# Nanobody variants against prefoldin subunit beta

Target, prefoldin subunit beta from Candidatus Bathyarchaeota archaeon: MSQELPLQLQEKLSRLQQLQQTLESLYIQKEQAKLEAREIESTLQELSSIDENTPVYRVTGRILIKKNKVDLINELNEQRELVKVRISAIERQETKVRERATELETDLKNALSGSRESAAA

Starting nanobody, numbered sequentially along the chain: EVQLVESGGGLVQAGGSLRLSCAASGFIVSLSSMYWYRQAPGKQRVVVASITTLGQTTYSNSVKGRFTISRDNAKNTVYLQMNSLKPEDTAVYYCARKVFDDDKISLHWGQGTQVTVSS

Modelled complex:
Amino acid sequence: MSQELPLQLQEKLSRLQQLQQTLESLYIQKEQAKLEAREIESTLQELSSIDENTPVYRVTGRILIKKNKVDLINELNEQRELVKVRISAIERQETKVRERATELETDLKNALSGSRESAAA
Amino acid sequence: EVQLVESGGGLVQAGGSLRLSCAASGFIVSLSSMYWYRQAPGKQRVVVASITTLGQTTYSNSVKGRFTISRDNAKNTVYLQMNSLKPEDTAVYYCARKVFDDDKISLHWGQGTQVTVSS
Repeated sequence: MSQELPLQLQEKLSRLQQLQQTLESLYIQKEQAKLEAREIESTLQELSSIDENTPVYRVTGRILIKKNKVDLINELNEQRELVKVRISAIERQETKVRERATELETDLKNALSGSRESAAA
Repeated sequence: EVQLVESGGGLVQAGGSLRLSCAASGFIVSLSSMYWYRQAPGKQRVVVASITTLGQTTYSNSVKGRFTISRDNAKNTVYLQMNSLKPEDTAVYYCARKVFDDDKISLHWGQGTQVTVSS
């Protein structure tokens, strides 16, 4: 029953929903990146307890690829830095989208509260 | 201060109907995604219905065709019309609001209302 709103308010409400959906997507992406970061850190901790001569393997799809410990540590450190950059980018986008959504919500709240008061009078 | 207060629960015979209400204060219902969840004894709380800011609705498979979520923006209230009730629908029903916090999406819950469907 929102069709009784002026067209301008309907457009703002649609935009608010789009921003909220974008926030939800960004939160999911951020949580996935944080999980990846935790996996990298856990792997680095395990590698610190393994003797230099112990062979290590990476699972790639359905196969194991032999890796030397030093090379794997360097690769994991590089991946950790890339994940950190990705998280920062997501956080910057979250801030922008949240600020825009908050502004729009406040605008709509004021317009809808005025409409409710008029209907009651 | 945000409050969600459910009402309308009770005891009903199988095949009967109930209408649950969720009176909201501290926010405007039409600016949030709103949900009905239920928790059967010994089970996890699960979603049964949702309504978006644009009025789009979704339902779990177990309640499609029997339950209808709606809202009355003038009363700032969300409803759940429950028809063709089954004993499996026995649960505490909760109204919930989706909230976008700084670092997560969360739900604000009401206190719940008991629905008991007798065979």

Every structure and binding outcome described here was predicted by computation, not measured.

## Step 1: Ile105→Arg

With Ile105→Arg in the binder's CDR3, predicted affinity fell below that of the starting design, which remained the reference. Ile105 had rested against target Glu24 and Tyr27. Although arginine could in principle pair with the glutamate, the variant could not be placed reliably, suggesting that a nonpolar side chain suited this spot better.

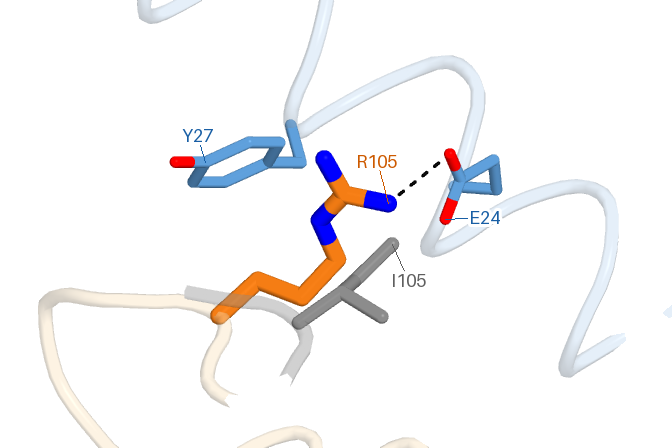
Ile105→Arg, with the old side chain in gray, the new one in orange, and target Glu24 and Tyr27 in blue. Each close-up shows one of several predicted models, with close polar atoms joined by dashes; a bond that most other predictions lack is treated as absent in the text.

## Step 2: Ile28→Thr + Ser33→Ile

The modelled interaction got stronger with Ile28→Thr + Ser33→Ile, and this CDR1 variant became the reference. Ile28 had lain against target Lys109 and Leu112, whereas threonine only grazed Lys109. Ser33 had lacked a steady partner, but isoleucine reached target Gln20. Nearby, binder Thr53 lost its hydrogen bond to target Gln17. The new packing may have outweighed these losses, though the mutations were not tested separately.

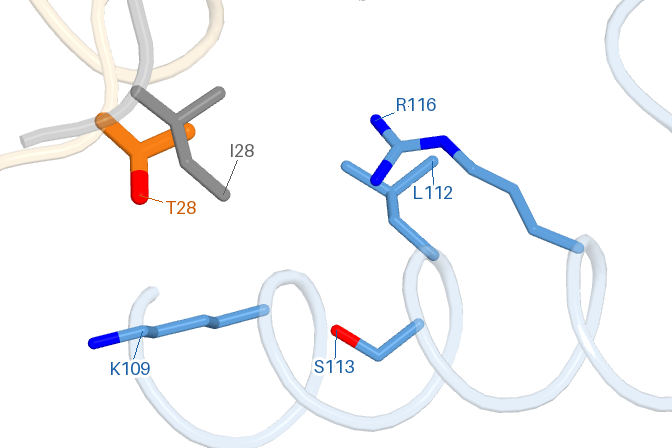
Ile28→Thr beside target Lys109, Leu112, Ser113 and Arg116.

## Step 3: Asp102→Gln

Asp102→Gln in CDR3 came out ahead in the prediction and was carried forward. Aspartate had formed both a salt bridge and a backbone hydrogen bond with target Arg98, while neutral glutamine kept only the backbone bond. These contacts did not explain the gain.

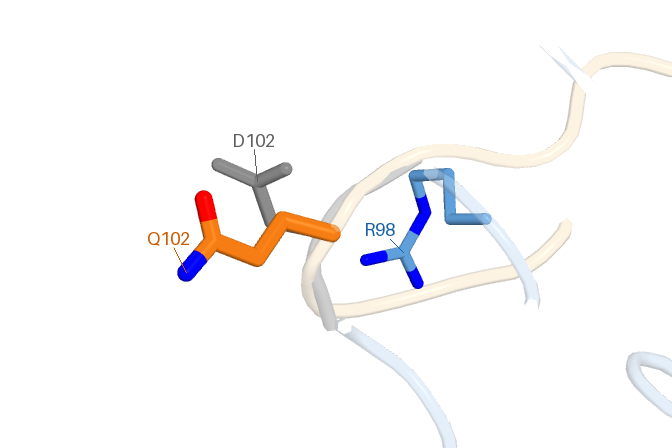
Asp102→Gln next to target Arg98.

## Step 4: Leu54→Ser + Lys98→Asn

Predicted affinity fell sharply with Leu54→Ser + Lys98→Asn, so the reference stood. In CDR2, Leu54 had covered target Leu13, Ser14 and Gln17, its backbone hydrogen-bonding to Gln17. In CDR3, Lys98 had leaned on target Glu24 and formed a salt bridge with it. No dependable binding arrangement emerged for the variant. Serine lacks leucine's nonpolar bulk and asparagine lacks lysine's charge and reach, so either could have been responsible.

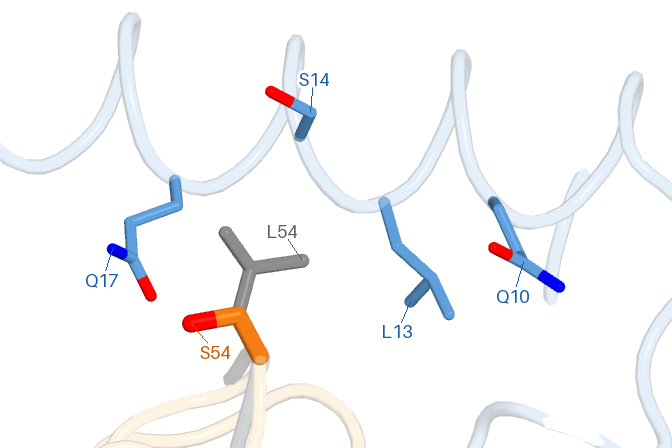
Leu54→Ser, overlaid on the reference pose, with target Gln10, Leu13, Ser14 and Gln17.

## Step 5: Phe100→Val + Lys104→Arg

The CDR3 pair Phe100→Val + Lys104→Arg was computed to be highly unfavorable and was dropped. Phe100 had spread across Gln20, Leu23 and Glu24 on a target helix, while Lys104 had only brushed target Tyr27. The variant's position on the target was uncertain. Shrinking a broad aromatic ring to valine seemed a likelier cause than exchanging positive side chains at the periphery.

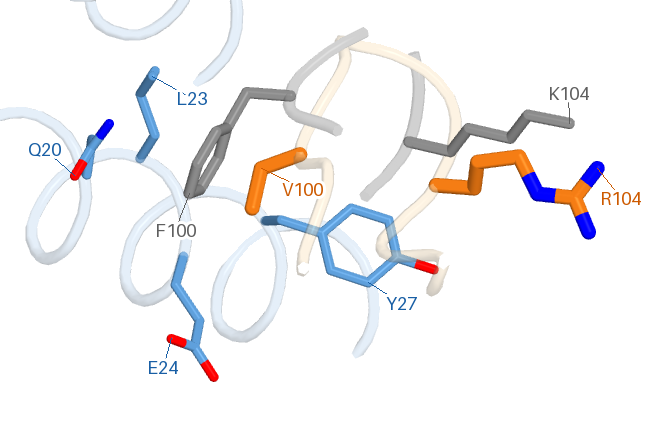
Phe100→Val + Lys104→Arg near target Gln20, Leu23, Glu24 and Tyr27.

## Step 6: Thr53→Val + Lys104→Gly

Predicted affinity rose with Thr53→Val + Lys104→Gly, and both mutations entered the reference. Thr53 in CDR2 had touched target Leu16 and hydrogen-bonded to Gln20. Valine, with a methyl in place of the hydroxyl, gave up that bond but nestled against both target Leu13 and Leu16, its backbone bonding to Gln17. Binder Gly104, like the lysine before it, hardly met target Tyr27. A better match to the nonpolar leucines was a plausible explanation, although glycine could also have helped by relaxing CDR3.

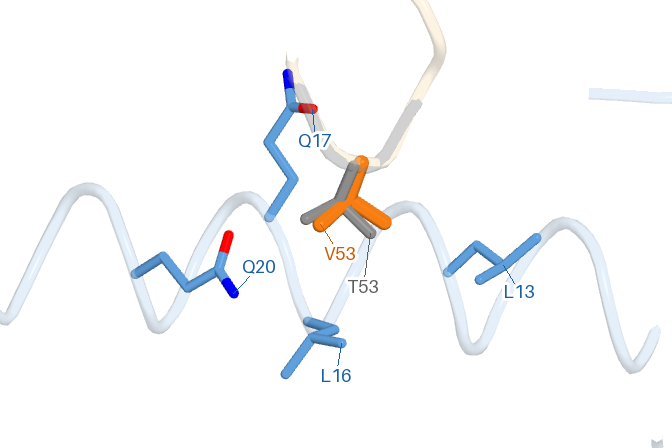
Thr53→Val among target Leu13, Leu16, Gln17 and Gln20.

## Step 7: Phe100→Arg

Phe100→Arg made the modelled interaction much weaker and was not kept. The ring's packing against target Gln20, Leu23 and Glu24 gave way to a complex with no well-defined geometry. This single mutation showed that binder position 100 mattered in itself. A flexible, charged chain apparently could not replace the flat nonpolar ring, even with a glutamate nearby.

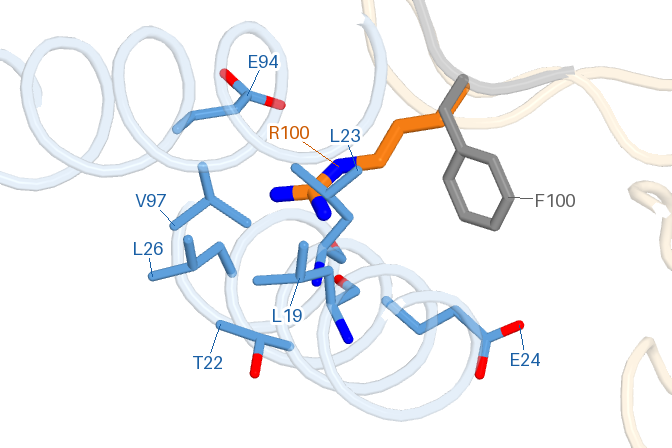
Phe100→Arg, overlaid on the reference pose, with target Leu19, Thr22, Leu23, Glu24, Leu26, Glu94 and Val97.

## Step 8: Ser30→Leu + Phe100→Glu

Ser30→Leu + Phe100→Glu came out far behind in the prediction, leaving the reference unchanged. Ser30 in CDR1 had merely skimmed target Leu112, whereas Phe100 had been seated on target Gln20, Leu23 and Glu24. The variant found no convincing placement. Glutamate removed the ring and would put a negative charge near target Glu24, a probable cost, though a contribution from Leu30 could not be excluded.

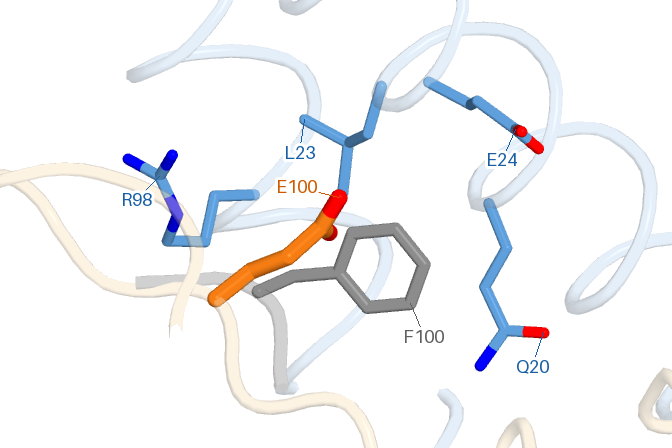
Phe100→Glu with target Gln20, Leu23, Glu24 and Arg98.

## Step 9: Leu31→Trp + Phe100→Asp

Predicted affinity decreased steeply with Leu31→Trp + Phe100→Asp, and the pair was discarded. Leu31 in CDR1 had fitted among target Leu16, Glu105, Leu108 and Lys109, with a backbone hydrogen bond to Gln20. The new complex was too uncertain to yield contacts. Tryptophan may have been too large for that space, but replacing the Phe100 ring with an acid could have accounted for the decline alone.

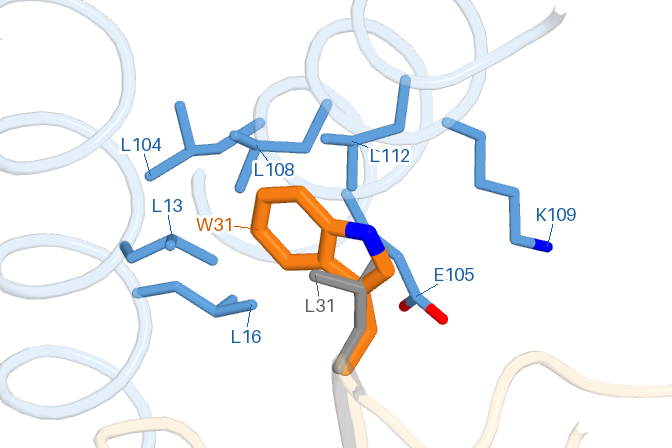
Leu31→Trp, overlaid on the reference pose, with target Leu13, Leu16, Leu104, Glu105, Leu108, Lys109 and Leu112.

## Step 10: Gln56→Ile + Phe100→Ile

With Gln56→Ile + Phe100→Ile, the modelled interaction got far weaker, and the reference was retained. Gln56 in CDR2 had hydrogen-bonded to target Gln17, which an isoleucine side chain cannot do. The variant had no reliable orientation on the target. As with valine earlier, nonpolar character may not have sufficed to replace the binder's Phe100, but the two effects could not be separated.

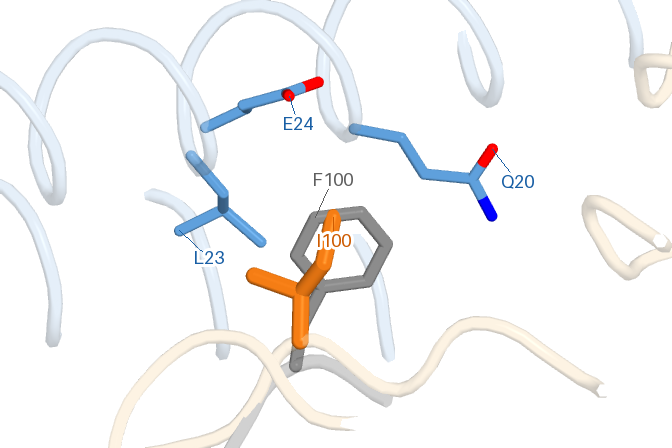
Phe100→Ile alongside target Gln20, Leu23 and Glu24.

## Step 11: Leu31→Gln + Thr52→Val

Leu31→Gln + Thr52→Val was computed to be strongly unfavorable and was set aside. Binder Leu31 had occupied the patch around target Leu16 and Leu108, and Thr52 in CDR2 had hydrogen-bonded to target Gln17. No trustworthy complex was obtained. Either mutation could have spoiled the match, since glutamine would bring a polar amide among leucines and valine has no hydroxyl to offer.

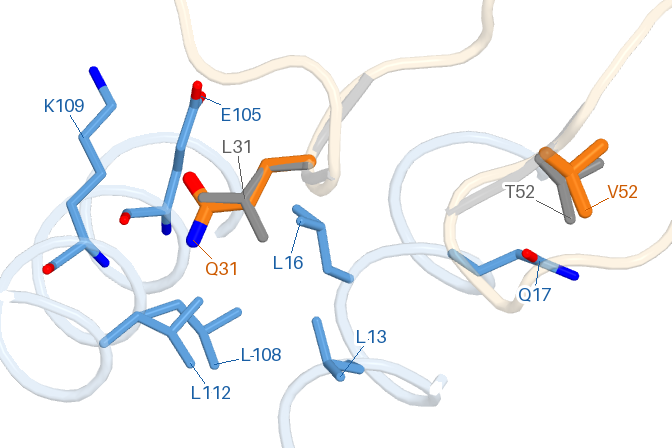
Leu31→Gln + Thr52→Val, overlaid on the reference pose, with target Leu13, Leu16, Gln17, Glu105, Leu108, Lys109 and Leu112.

## Step 12: Leu54→Arg + Ile105→Leu

Predicted affinity decreased with Leu54→Arg + Ile105→Leu, and neither was adopted. Arg54 preserved leucine's contacts with target Ser14 and Gln17 and added a hydrogen bond to Ser14, but lost the packing against Leu13. Binder Leu105 stayed on target Tyr27 without isoleucine's contact to Glu24. The added bond apparently did not repay the lost packing.

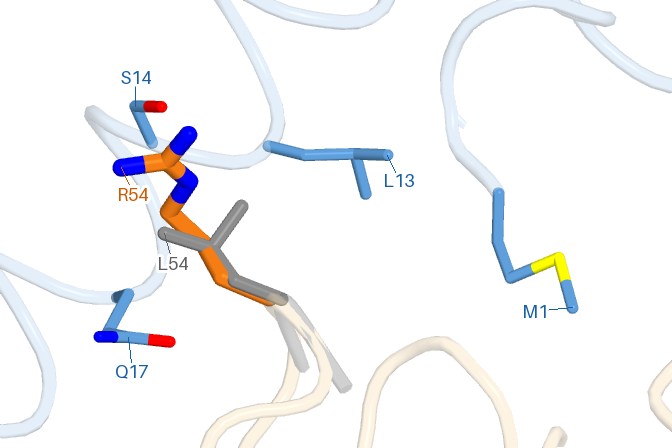
Leu54→Arg near target Met1, Leu13, Ser14 and Gln17.

## Step 13: Ile105→Leu

On its own, Ile105→Leu left predicted affinity about the same, and the reference kept isoleucine. Leucine, similar in size and equally nonpolar, likewise lay against target Glu24 and Tyr27, while binder Lys98 gained packing against Glu24. This pointed to Arg54, alone or in combination with Leu105, as the source of the decline in step 12.

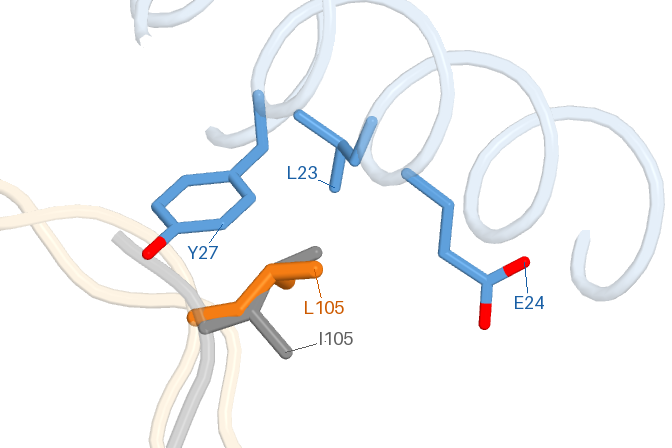
Ile105→Leu beside target Leu23, Glu24 and Tyr27.

## Step 14: Ile33→Ser + Val53→Ser

A large fall in predicted affinity followed Ile33→Ser + Val53→Ser, so the reference held. Ser33 scarcely reached target Gln20, where isoleucine had packed. Ser53 only grazed target Leu13, Gln17 and Gln20, losing valine's fit against the leucines and its backbone bond to Gln17. Binder Thr52 gained packing against target Gln17, evidently too little to compensate. The result argued for nonpolar bulk at one or both mutated positions.

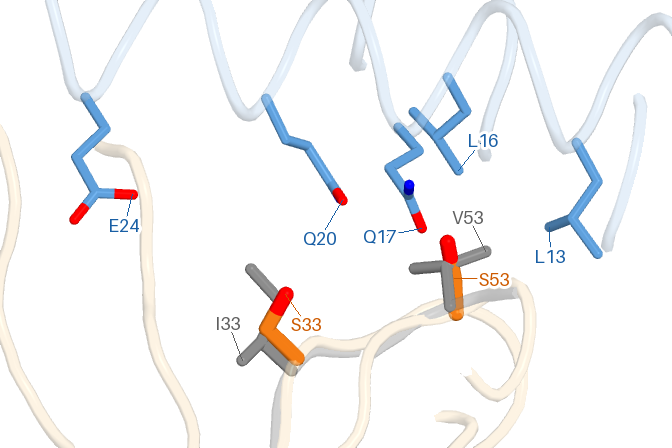
Ile33→Ser + Val53→Ser with target Leu13, Leu16, Gln17, Gln20 and Glu24.

## Step 15: Thr28→Ile + Gln102→Ser

Thr28→Ile + Gln102→Ser came out roughly level in the prediction and was not carried forward. Ile28 settled against target Lys109, which threonine had only brushed, and binder Leu31 traded contact with target Glu105 for Leu112. Binder Gln102 by now made only glancing contact with target Lys30 and Arg98, and serine similarly skimmed Arg98. Both positions appeared peripheral, unless their effects cancelled.

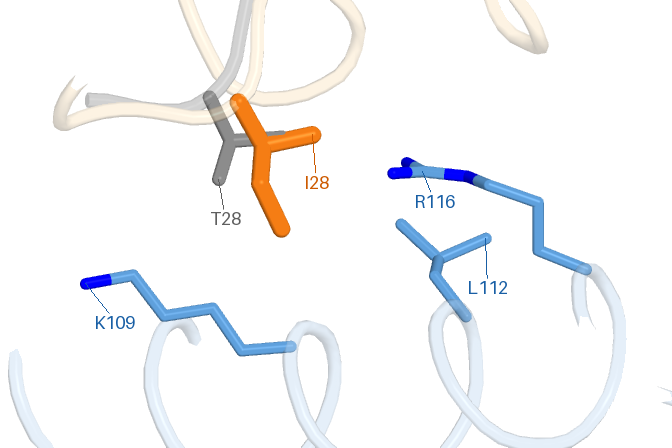
Thr28→Ile near target Lys109, Leu112 and Arg116.

## Step 16: Ser32→Asn + Gln102→Asp

The modelled interaction was essentially unchanged by Ser32→Asn + Gln102→Asp, and the reference stayed. Ser32 in CDR1 had no consistent partner, and asparagine touched target Gln20 and Glu105 only lightly. Asp102 restored the salt bridge to target Arg98 with no net benefit. Exposed charge pairs often add little because water competes for both partners, which may have applied here.

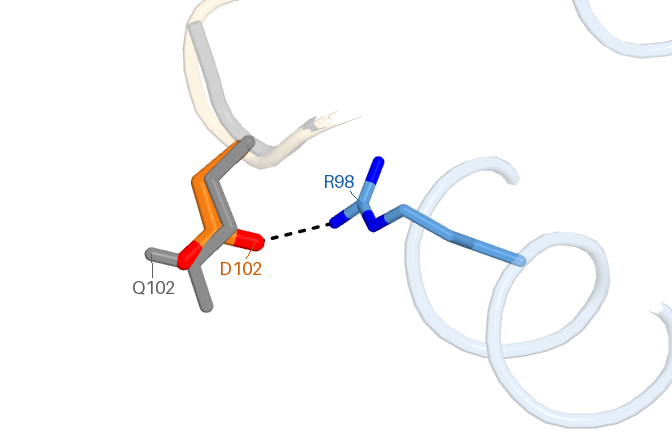
Gln102→Asp next to target Arg98.

## The final design

The best design overall came from step 6 and carried Ile28→Thr + Ser33→Ile + Thr53→Val + Asp102→Gln + Lys104→Gly. It came out far ahead of the start in the prediction, with moderate confidence in its modelled interface.

Final nanobody: EVQLVESGGGLVQAGGSLRLSCAASGFTVSLSIMYWYRQAPGKQRVVVASITVLGQTTYSNSVKGRFTISRDNAKNTVYLQMNSLKPEDTAVYYCARKVFDQDGISLHWGQGTQVTVSS

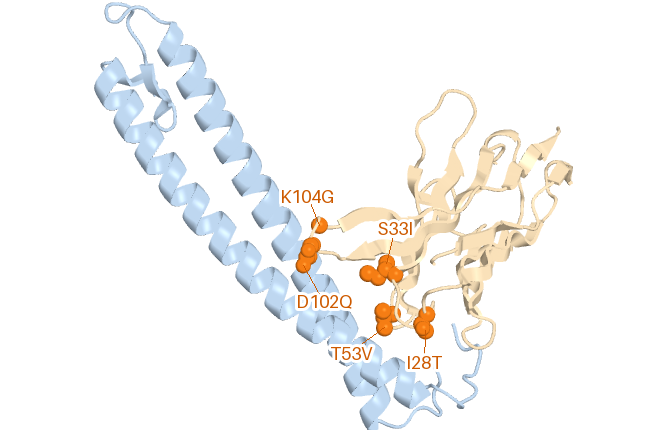
The whole final complex, with the target in pale blue, the binder in pale orange, and side chains that differ from the start as orange spheres.

## What this target wants from a binder

The predictions favored nonpolar side chains fitted against the target's helices. The clearest case was binder Phe100, lying over target Gln20, Leu23 and Glu24. Every variant without that ring fell far behind, although only arginine was tested alone. At binder position 105, isoleucine or leucine suited target Glu24 and Tyr27. Paired mutations gave less direct support for binder Leu31 between target Leu16 and Leu108, binder Ile33 on target Gln20, and binder Val53 and Leu54 around target Leu13.

The favored design also kept hydrogen bonds from binder Thr52 and Gln56 to target Gln17, a salt bridge from binder Lys98 to target Glu24, and a backbone bond from binder Asp101 to target Arg98, none of them tested in isolation. Binder positions 28, 32 and 102 appeared more tolerant, and position 104 needed no side chain.

The predictions argued against arginine at binder positions 100 and 105, and probably 54, against small polar or acidic residues at the packing positions, and against counting on an extra hydrogen bond or salt bridge to raise affinity.